The target is the small subunit of assimilatory nitrite reductase (NAD(P)H) from Acidobacteriota.

Target sequence: MSWIRITNAADFPLREGRAVTLGGEEIAIFNLGERFLAVSNRCPHRGGPLADGILSGDSVVCPLHAWKVCLTSGEVKRPPEQDACARTFPVKVVDGVVHVQWAAVQAEAA

Starting antibody Fv, with VH and VL each numbered sequentially: VH: EVQLVESGGGLVQPGGSLRLSCAASGFTFSTSNMHWVRQAPGKGLEWVAVILIRSGYTAYADSVKGRFTISADTSKNTAYLQMNSLRAEDTAVYYCARPDSSVELALAYWGQGTLVTVSS VL: DIQMTQSPSSLSASVGDRVTITCRASQDISDVLAWYQQKPGKAPKLLIYSADNLQSGVPSRFSGSGSGTDFTLTISSLQPEDFATYYCQQYFEAPYTFGQGTKVEIK

The predicted pose of the binder on its target:
């Protein structure tokens, strides 16, 4: 379990998404003003790029098929009663820099 | 202030080509979703294309697939619609439009349109 | 492709009347529907998004309802400035199709 340094919080426009790649996994990071939230960049529906989506409250609307995904829980809010969830990632800001908690590929002795 | 200004419309012969521009200001262009919507004279609205500028993903209406290409140049804050193999039925006012986070994916902002006439 | 069918294609009504316009989708689109107003010579203006949410600055006499396949735009008390053509649009799946439009004339 590792906190990965991403970039300055100032590089994230308010209420817009950015995609980053960690270990081959795309992660969408959103600046909601008072906090940052992160989910897999792949919509549970058919993998639409959530970083390109539109924020609606604490959810993101996928730009391809308008699935609404809660950024805190990963739950699909629209359409209702979906078993699929987006993976979520803890985020913190330290000294103005965004960090994401992600499981790194182990590198022994590195 | 969000502004979208279309340009590049005009008269072109069938089979010809034309490139429309949508100059954008007042928002972050590089992460935006931009649409083209057209309206033939006296007719209804027809969705044409979308680009998700950050990822480069595009989609098109069936009536224009293979002939039209949507693109964006982030250094110029401009979206484009390249129209090839034009037909008389492509005659329309072309609008660019975009969503805003306050309205999800609905099209909150529209330009004033540019007229394309395809006629011999 | 999802087809959107509006009715009526046109209507005439008096100031103060309640006006209802319907839109039917050829498949379930949840609530992913918008309504637009267009006046002659102008770009469309968003009125309603997500079937029933009023866009900022739109008068409260406009309202939307519906989910799934059947949707309604209502003007509770028609005003002279509401002379326009109204369009529904699904934005559930590309191509993001519009209805054919409903022309509202004031008498």
């Amino acid at each position: 379990m590792s906190w990965i340094r991403i970039t300055n919080a100032a590089d994230f426009p308010l209420r817009e998404g950015r995609a980053v790649t960690l270990g081959g996994e795309e992660i969408a990071i959103f600046n909601l003003g008072e906090r940052f939230l992160a989910v897999s960049n792949r919509c549970p529906h058919r993998g639409g790029p959530l970083a390109d989506g539109i924020l609606s409250g604490d959810s993101v609307v996928c730009p391809l098929h308008a699935w609404k995904v809660c950024l805190t829980s990963g739950e699909v809010k629209r359409p209702p009663e979906q078993d699929a969830c987006a993976r979520t990632f803890p985020v913190k800001v330290v000294d103005g820099v965004v960090h994401v908690q992600w499981a790194a590929v182990q590198a022994e002795a590195a | 202030e969000v502004q979208l200004v279309e340009s590049g419309g005009g008269l072109v012969q069938p089979g010809g080509s034309l490139r429309l521009s949508c100059a954008a200001s007042g928002f972050t262009f590089s992460t935006s979703n931009m649409h083209w919507v057209r309206q033939a004279p006296g007719k209804g609205l027809e969705w044409v294309a979308v680009i998700l500028i950050r990822s480069g993903y595009t989609a098109y209406a069936d009536s224009v697939k293979g002939r039209f290409t949507i693109s964006a140049d982030t250094s110029k804050n401009t979206a484009y619609l390249q129209m090839n193999s034009l037909r008389a039925e492509d005659t329309a006012v072309y609008y660019c439009a975009r969503p805003d986070s306050s309205v999800e994916l609905a099209l909150a902002y529209w330009g004033q349109g540019t007229l394309v006439t395809v006629s011999s | 492709d999802i087809q959107m069918t509006q009715s009526p294609s046109s209507l005439s009504a008096s100031v103060g009347d309640r006006v209802t316009i319907t839109c039917r989708a050829s498949q379930d689109i949840s609530d992913v529907l918008a309504w637009y107003q267009q006046k002659p010579g102008k770009a469309p203006k968003l009125l309603i998004y997500s079937a029933d949410n009023l866009q900022s600055g739109v008068p409260s006499r406009f309202s939307g309802s519906g989910s799934g396949t059947d949707f309604t735009l209502t003007i509770s008390s028609l005003q002279p400035e509401d002379f326009a053509t109204y369009y529904c649009q699904q934005y559930f799946e590309a191509p993001y199709t519009f209805g054919q439009g409903t022309k509202v004339e004031i008498k």

All structures and binding outcomes here are computed, and none is measured in an assay.

The first design changes VH serine 55, which hydrogen-bonds to target Asp52, to methionine. The predicted result is a setback relative to the starting sequence. No reliable complex emerges, but methionine lacks the hydroxyl that this bond presumably needs.

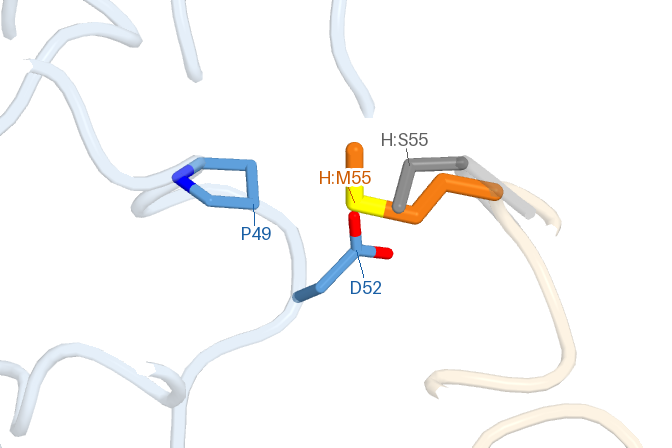
VH serine 55 to methionine, with the old side chain gray, the new one orange, and target Pro49 and Asp52 blue. The close-ups each come from a single predicted structure, whose polar contacts are dashed; only those that persist from model to model count as bonds in the text.

The second design changes VH threonine 31 to isoleucine, VH leucine 105 to threonine and VL phenylalanine 92 to leucine. VH Thr31 hydrogen-bonds to target Glu16, VH Leu105 rests on target Ile54, Val61, Pro63 and Ala66, and VL Phe92 grazes target residues 64–66. Against the parent sequence, the combination likely loses on binding. Its placement is uncertain; either a lost hydrogen bond or poorer hydrophobic packing could contribute.

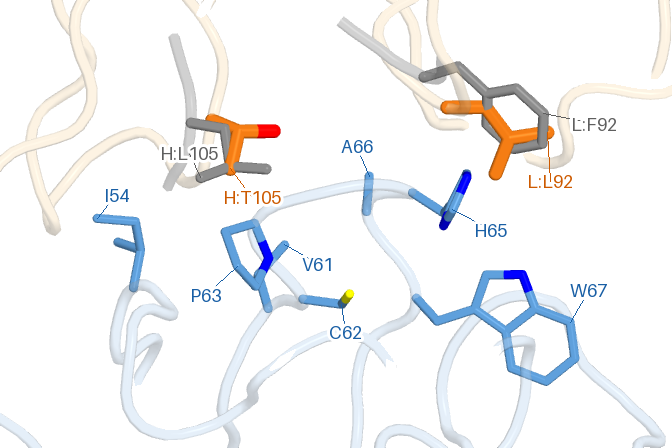
VH leucine 105 to threonine and VL phenylalanine 92 to leucine, with target Ile54, Val61, Pro63 and His65.

The next design changes VH serine 101 to threonine, VH glutamate 104 to aspartate, VH leucine 105 to tyrosine and VL tyrosine 96 to tryptophan. VH Ser101 skims target Ile54 and Leu55, VH Glu104 pairs with target Lys68 and Arg78, and VH Leu105 covers the hydrophobic patch. VL Tyr96 hydrogen-bonds to the target backbone at Pro63 and Leu64. With these replacements, the modelled binder appears to underperform the parent sequence by far. No dependable structure results, though a shorter acid may reach poorly and tyrosine may crowd the patch.

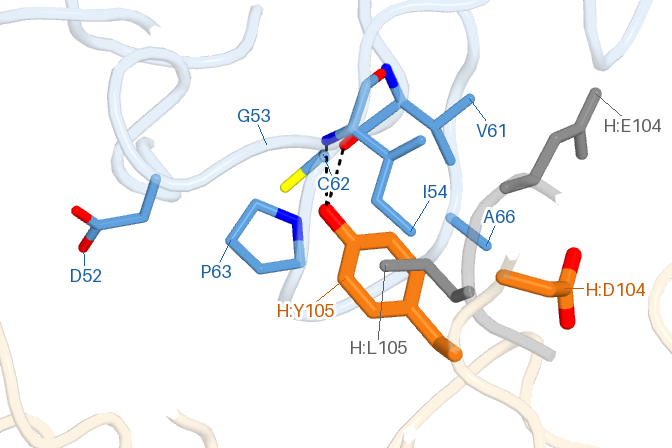
VH leucine 105 to tyrosine and glutamate 104 to aspartate, with target Ile54, Val61, Pro63 and Ala66.

VL serine 30, in faint contact with target Arg78, is then changed to isoleucine. One would expect this variant to bind more tightly than the parent sequence, and it is carried forward. VL Ile30 lies against target Arg78 and Pro79, while VL Val32 leaves that arginine. A nonpolar side chain plausibly suits the proline ring and the arginine's aliphatic stem.

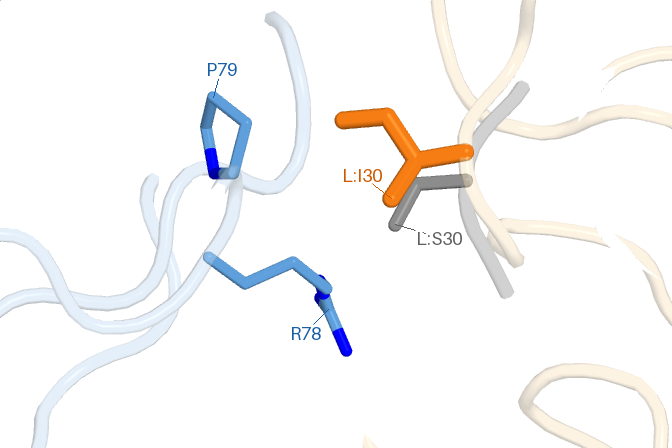
VL serine 30 to isoleucine, with target Arg78 and Pro79.

In CDR-H2, VH leucine 52, which sits against target Asp52 and Pro63, becomes threonine. This seems to hurt predicted binding severely. The new contacts cannot be assigned, but threonine is probably too short and polar to cover the same surface.

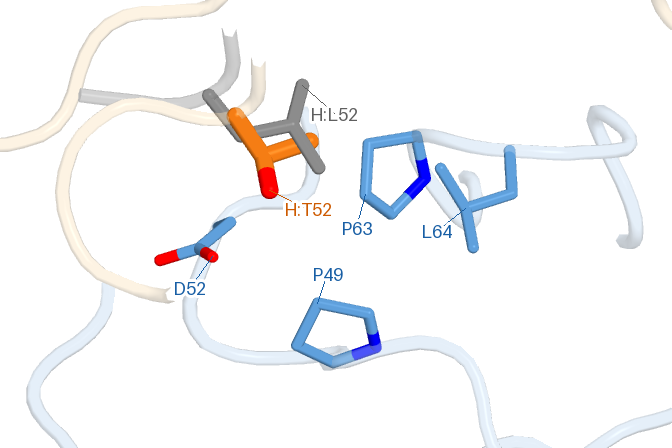
VH leucine 52 to threonine, with target Pro49, Asp52, Pro63 and Leu64.

Another design changes VH tyrosine 57, which covers target Leu64, to arginine. The prediction is a setback. VH Arg57 contacts target Pro49 instead, and VL Val32 regains target Arg78. Uncovering the hydrophobic leucine may cost more than these contacts return.

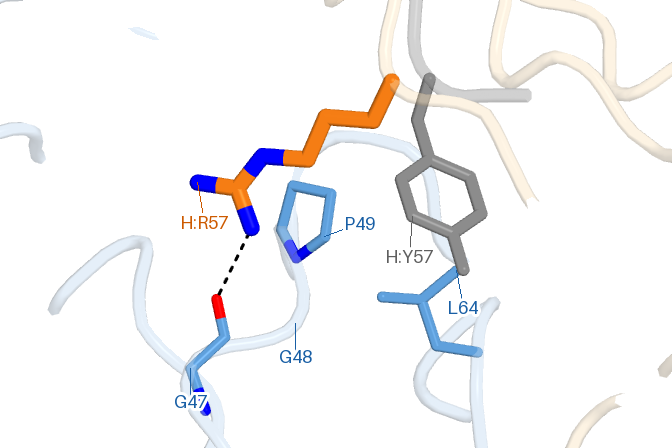
VH tyrosine 57 to arginine, with target Pro49 and Leu64.

The seventh design changes VH threonine 31 to serine, VH asparagine 33 to histidine and VL phenylalanine 92 to tyrosine. The VH residues hydrogen-bond to target Glu16 and the target Asp52 backbone, respectively, while VL Phe92 brushes target Leu64 and His65. Against the parent sequence, this design likely wins on binding and is adopted. Both bonds persist, and packing appears between VH Ser31 and target Glu16, VH His33 and target Ile54 and Pro63, and VL Tyr92 and target His65. Meanwhile VH Arg54 gives up its salt bridge with target Asp52 and approaches the like-charged target Arg18. The added packing presumably outweighs this, although no single replacement can be credited.

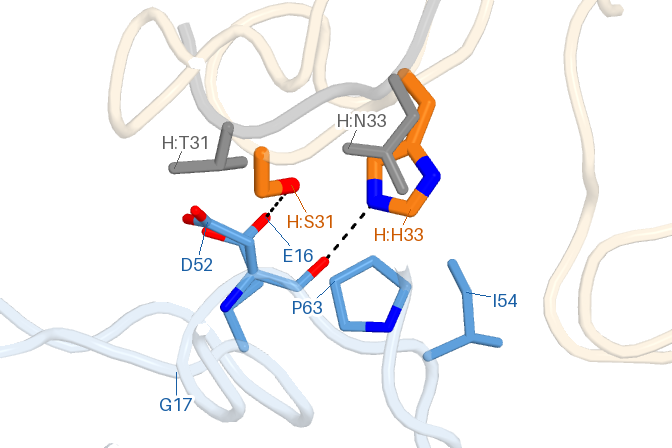
VH asparagine 33 to histidine and threonine 31 to serine, with target Glu16, Asp52, Ile54 and Pro63.

Next, VH histidine 33 becomes tryptophan, VL isoleucine 30 becomes tyrosine and VL glutamine 55 becomes glutamate. The histidine touches target Asp52, Ile54 and Pro63, the isoleucine touches target Arg78 and Pro79, and the glutamine has no stable partner on the target. One would expect much weaker binding than with the parent sequence. VH Trp33 loses target Ile54, VL Tyr30 loses target Arg78, and VH Thr28 no longer hydrogen-bonds to target Glu16. VL Glu55 remains unengaged, so a poor fit of the larger rings is a plausible cause.

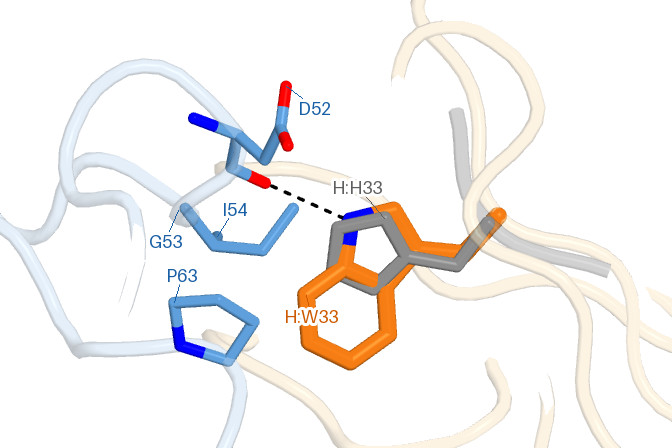
VH histidine 33 to tryptophan, with target Asp52, Ile54 and Pro63.

In CDR-H3, VH aspartate 100, which only grazes target Ile54, is changed to threonine. The replacement seems to hurt computed binding. VH Thr100 is equally peripheral, and VH Glu104 gains a hydrogen bond and packing with target Ser56, so the contacts do not explain the loss.

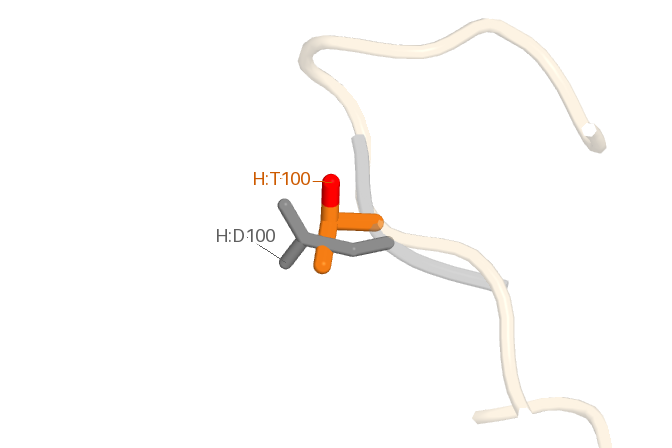
VH aspartate 100 to threonine, with no target residue near enough to draw.

The tenth design changes VH arginine 54 to lysine, VH tyrosine 57 to threonine, VL alanine 94 to valine and VL tyrosine 96 to tryptophan. VH Arg54 abuts target Arg18, both tyrosines engage target Leu64, and VL Ala94 makes no lasting contact. The predicted result is an improvement, and all four are retained. VH Lys54 hydrogen-bonds to the target backbone at Gly17 and Ala51, and VH Ser55 gains a backbone bond to target Asp52. VH Thr57 and VL Trp96 largely release target Leu64, but VH Leu52 and VL Val94 now cover it, the valine adding a bond between backbones. VH Thr28 loses its bond to target Glu16, and VL Val32 leaves target Ala66. Reduced charge repulsion and the new packing may both help.

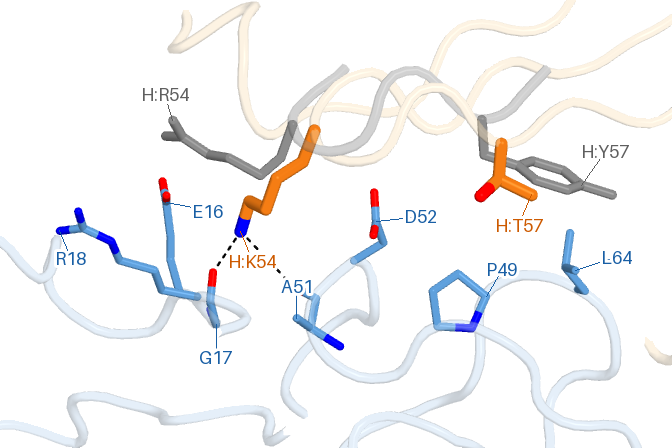
VH arginine 54 to lysine and tyrosine 57 to threonine, with target Gly17, Arg18, Ala51 and Leu64.

VH serine 55, now bonded to target Asp52 through both backbone and side chain, is changed to arginine. Against the parent sequence, it likely loses on binding. VH Arg55 leans on target Ala19 and Asp52 and forms a salt bridge with target Glu26. As with methionine, the serine's hydrogen bonding appears hard to replace.

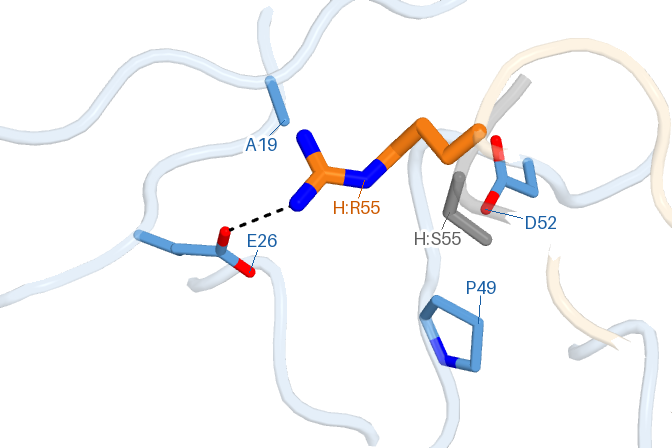
VH serine 55 to arginine, with target Ala19, Glu26 and Asp52.

The twelfth design changes VH leucine 52 to phenylalanine, VH lysine 54 to threonine and VL valine 32 to glutamate. The leucine spans target Pro49, Asp52, Pro63 and Leu64, the lysine bonds to target Gly17 and Ala51, and the valine meets target Arg78. With these replacements, the modelled binder appears to fall far short of the parent sequence. Its binding mode is unresolved; crowding, lost backbone bonds or a poorly accommodated charge could each contribute.

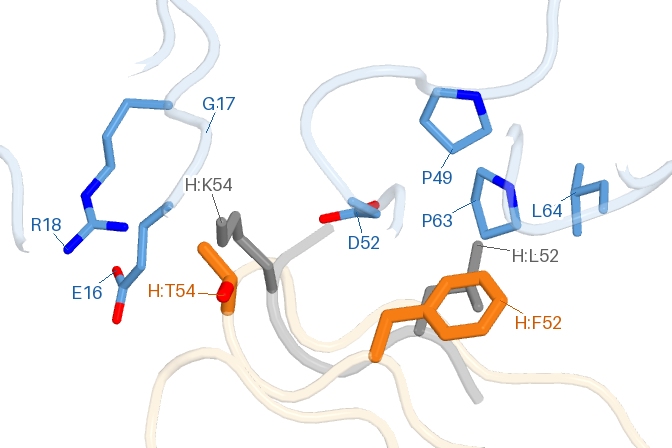
VH leucine 52 to phenylalanine and lysine 54 to threonine, with target Gly17, Pro49, Asp52 and Pro63.

The following design changes VH serine 101 to proline, VL isoleucine 30 to valine and VL aspartate 31 to glutamate. The serine skims target Ile54 and Leu55, the isoleucine covers target Arg78 and Pro79, and the aspartate scarcely reaches that arginine. One would expect tighter binding, and this becomes the parent sequence. VH Pro101 and VL Val30 keep their predecessors' contacts, while VL Glu31 forms a salt bridge with target Arg78. The longer acid is a plausible contributor, though it is not tested alone.

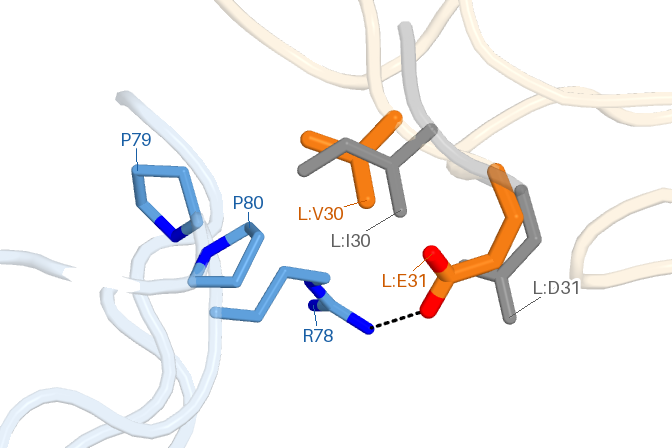
VL isoleucine 30 to valine and aspartate 31 to glutamate, with target Arg78, Pro79 and Pro80.

In CDR-L1, VL valine 32, now against target Ala66 and Arg78, becomes tyrosine. This seems to hurt predicted binding greatly. VL Tyr32 keeps both contacts and hydrogen-bonds to both residues, but VL Tyr92 loses its backbone bond with target Ala66. The ring may displace the neighboring loop, although the contacts hardly explain so large a loss.

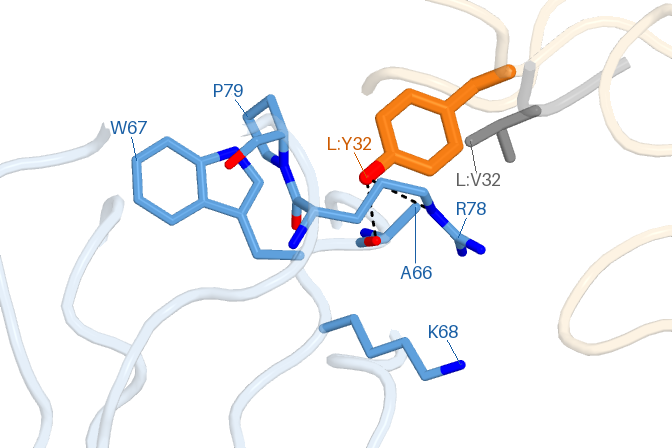
VL valine 32 to tyrosine, with target Ala66 and Arg78.

Another design changes VH histidine 33 to alanine, VL valine 30 to proline and VL valine 32 to glycine. The histidine engages target Asp52, Ile54 and Pro63, and the valines together cover target Ala66, Arg78 and Pro79. The prediction is a large setback. VH Ala33 and VL Gly32 disengage, and VL Pro30 merely brushes target Pro79. VL Glu31 gains packing against target Arg78, but VH Glu104 loses target Val61 and Lys68, and VL Tyr92 loses its backbone bond. Together, the new side chains probably leave the interface underfilled.

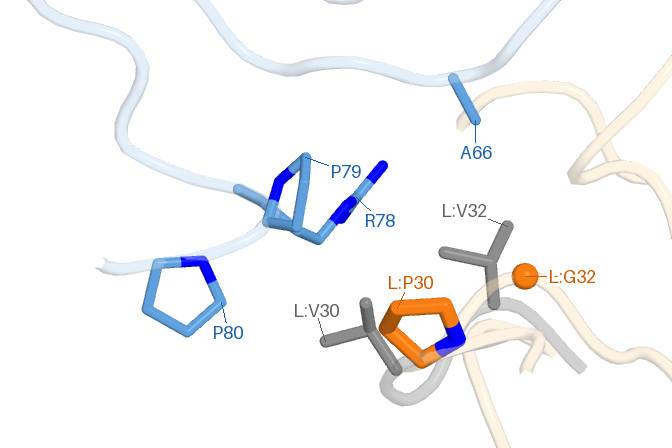
VL valine 30 to proline and valine 32 to glycine, with target Ala66, Arg78 and Pro79.

VL tyrosine 92, whose backbone bonds to that of target Ala66, is changed to phenylalanine. The design likely ties on binding with the parent sequence, which is kept. VL Phe92 trades that bond for packing against target Trp67, and the tie suggests that the hydroxyl matters little.

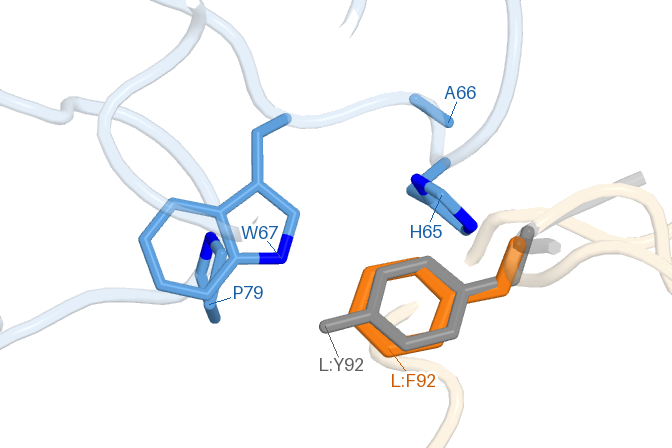
VL tyrosine 92 to phenylalanine, with target His65, Ala66 and Trp67.

The best design overall is: VH: EVQLVESGGGLVQPGGSLRLSCAASGFTFSSSHMHWVRQAPGKGLEWVAVILIKSGTTAYADSVKGRFTISADTSKNTAYLQMNSLRAEDTAVYYCARPDPSVELALAYWGQGTLVTVSS VL: DIQMTQSPSSLSASVGDRVTITCRASQDIVEVLAWYQQKPGKAPKLLIYSADNLQSGVPSRFSGSGSGTDFTLTISSLQPEDFATYYCQQYYEVPWTFGQGTKVEIK

It carries VH Ser31, His33, Lys54, Thr57 and Pro101 with VL Val30, Glu31, Tyr92, Val94 and Trp96. Its interface is modelled with confidence, and its predicted binding is far better than that of the starting sequence.

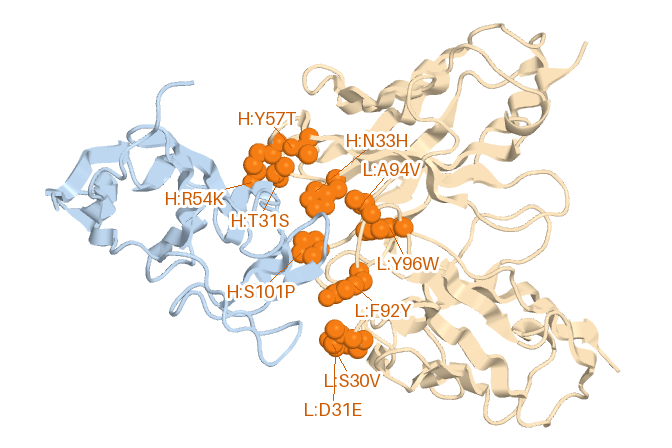
The final complex, with the target pale blue, the binder pale orange and side chains that differ from the start as orange spheres.

The predictions favor medium-sized side chains over the target's hydrophobic surface at Ile54, Val61, Pro63, Leu64 and Ala66: leucine at VH 52 and 105, histidine at VH 33 and valine at VL 32 and 94. They also favor a branched aliphatic residue at VL 30 against target Arg78 and Pro79. Around this core, the preferred design places glutamates at VH 104 and VL 31 against the basic target patch of Lys68 and Arg78, serines at VH 31 and 55 beside target Glu16 and Asp52, and lysine at VH 54 against target backbone. VL 92 accepts tyrosine or phenylalanine. The choices at VH 52 and 55 and VL 30, 32 and 92 are supported by single replacements, whereas the others rest on combinations. The predictions disfavor long side chains at VH 55, a small polar one at VH 52, a bulky ring at VL 32 and arginine at VH 57, even where new contacts appear.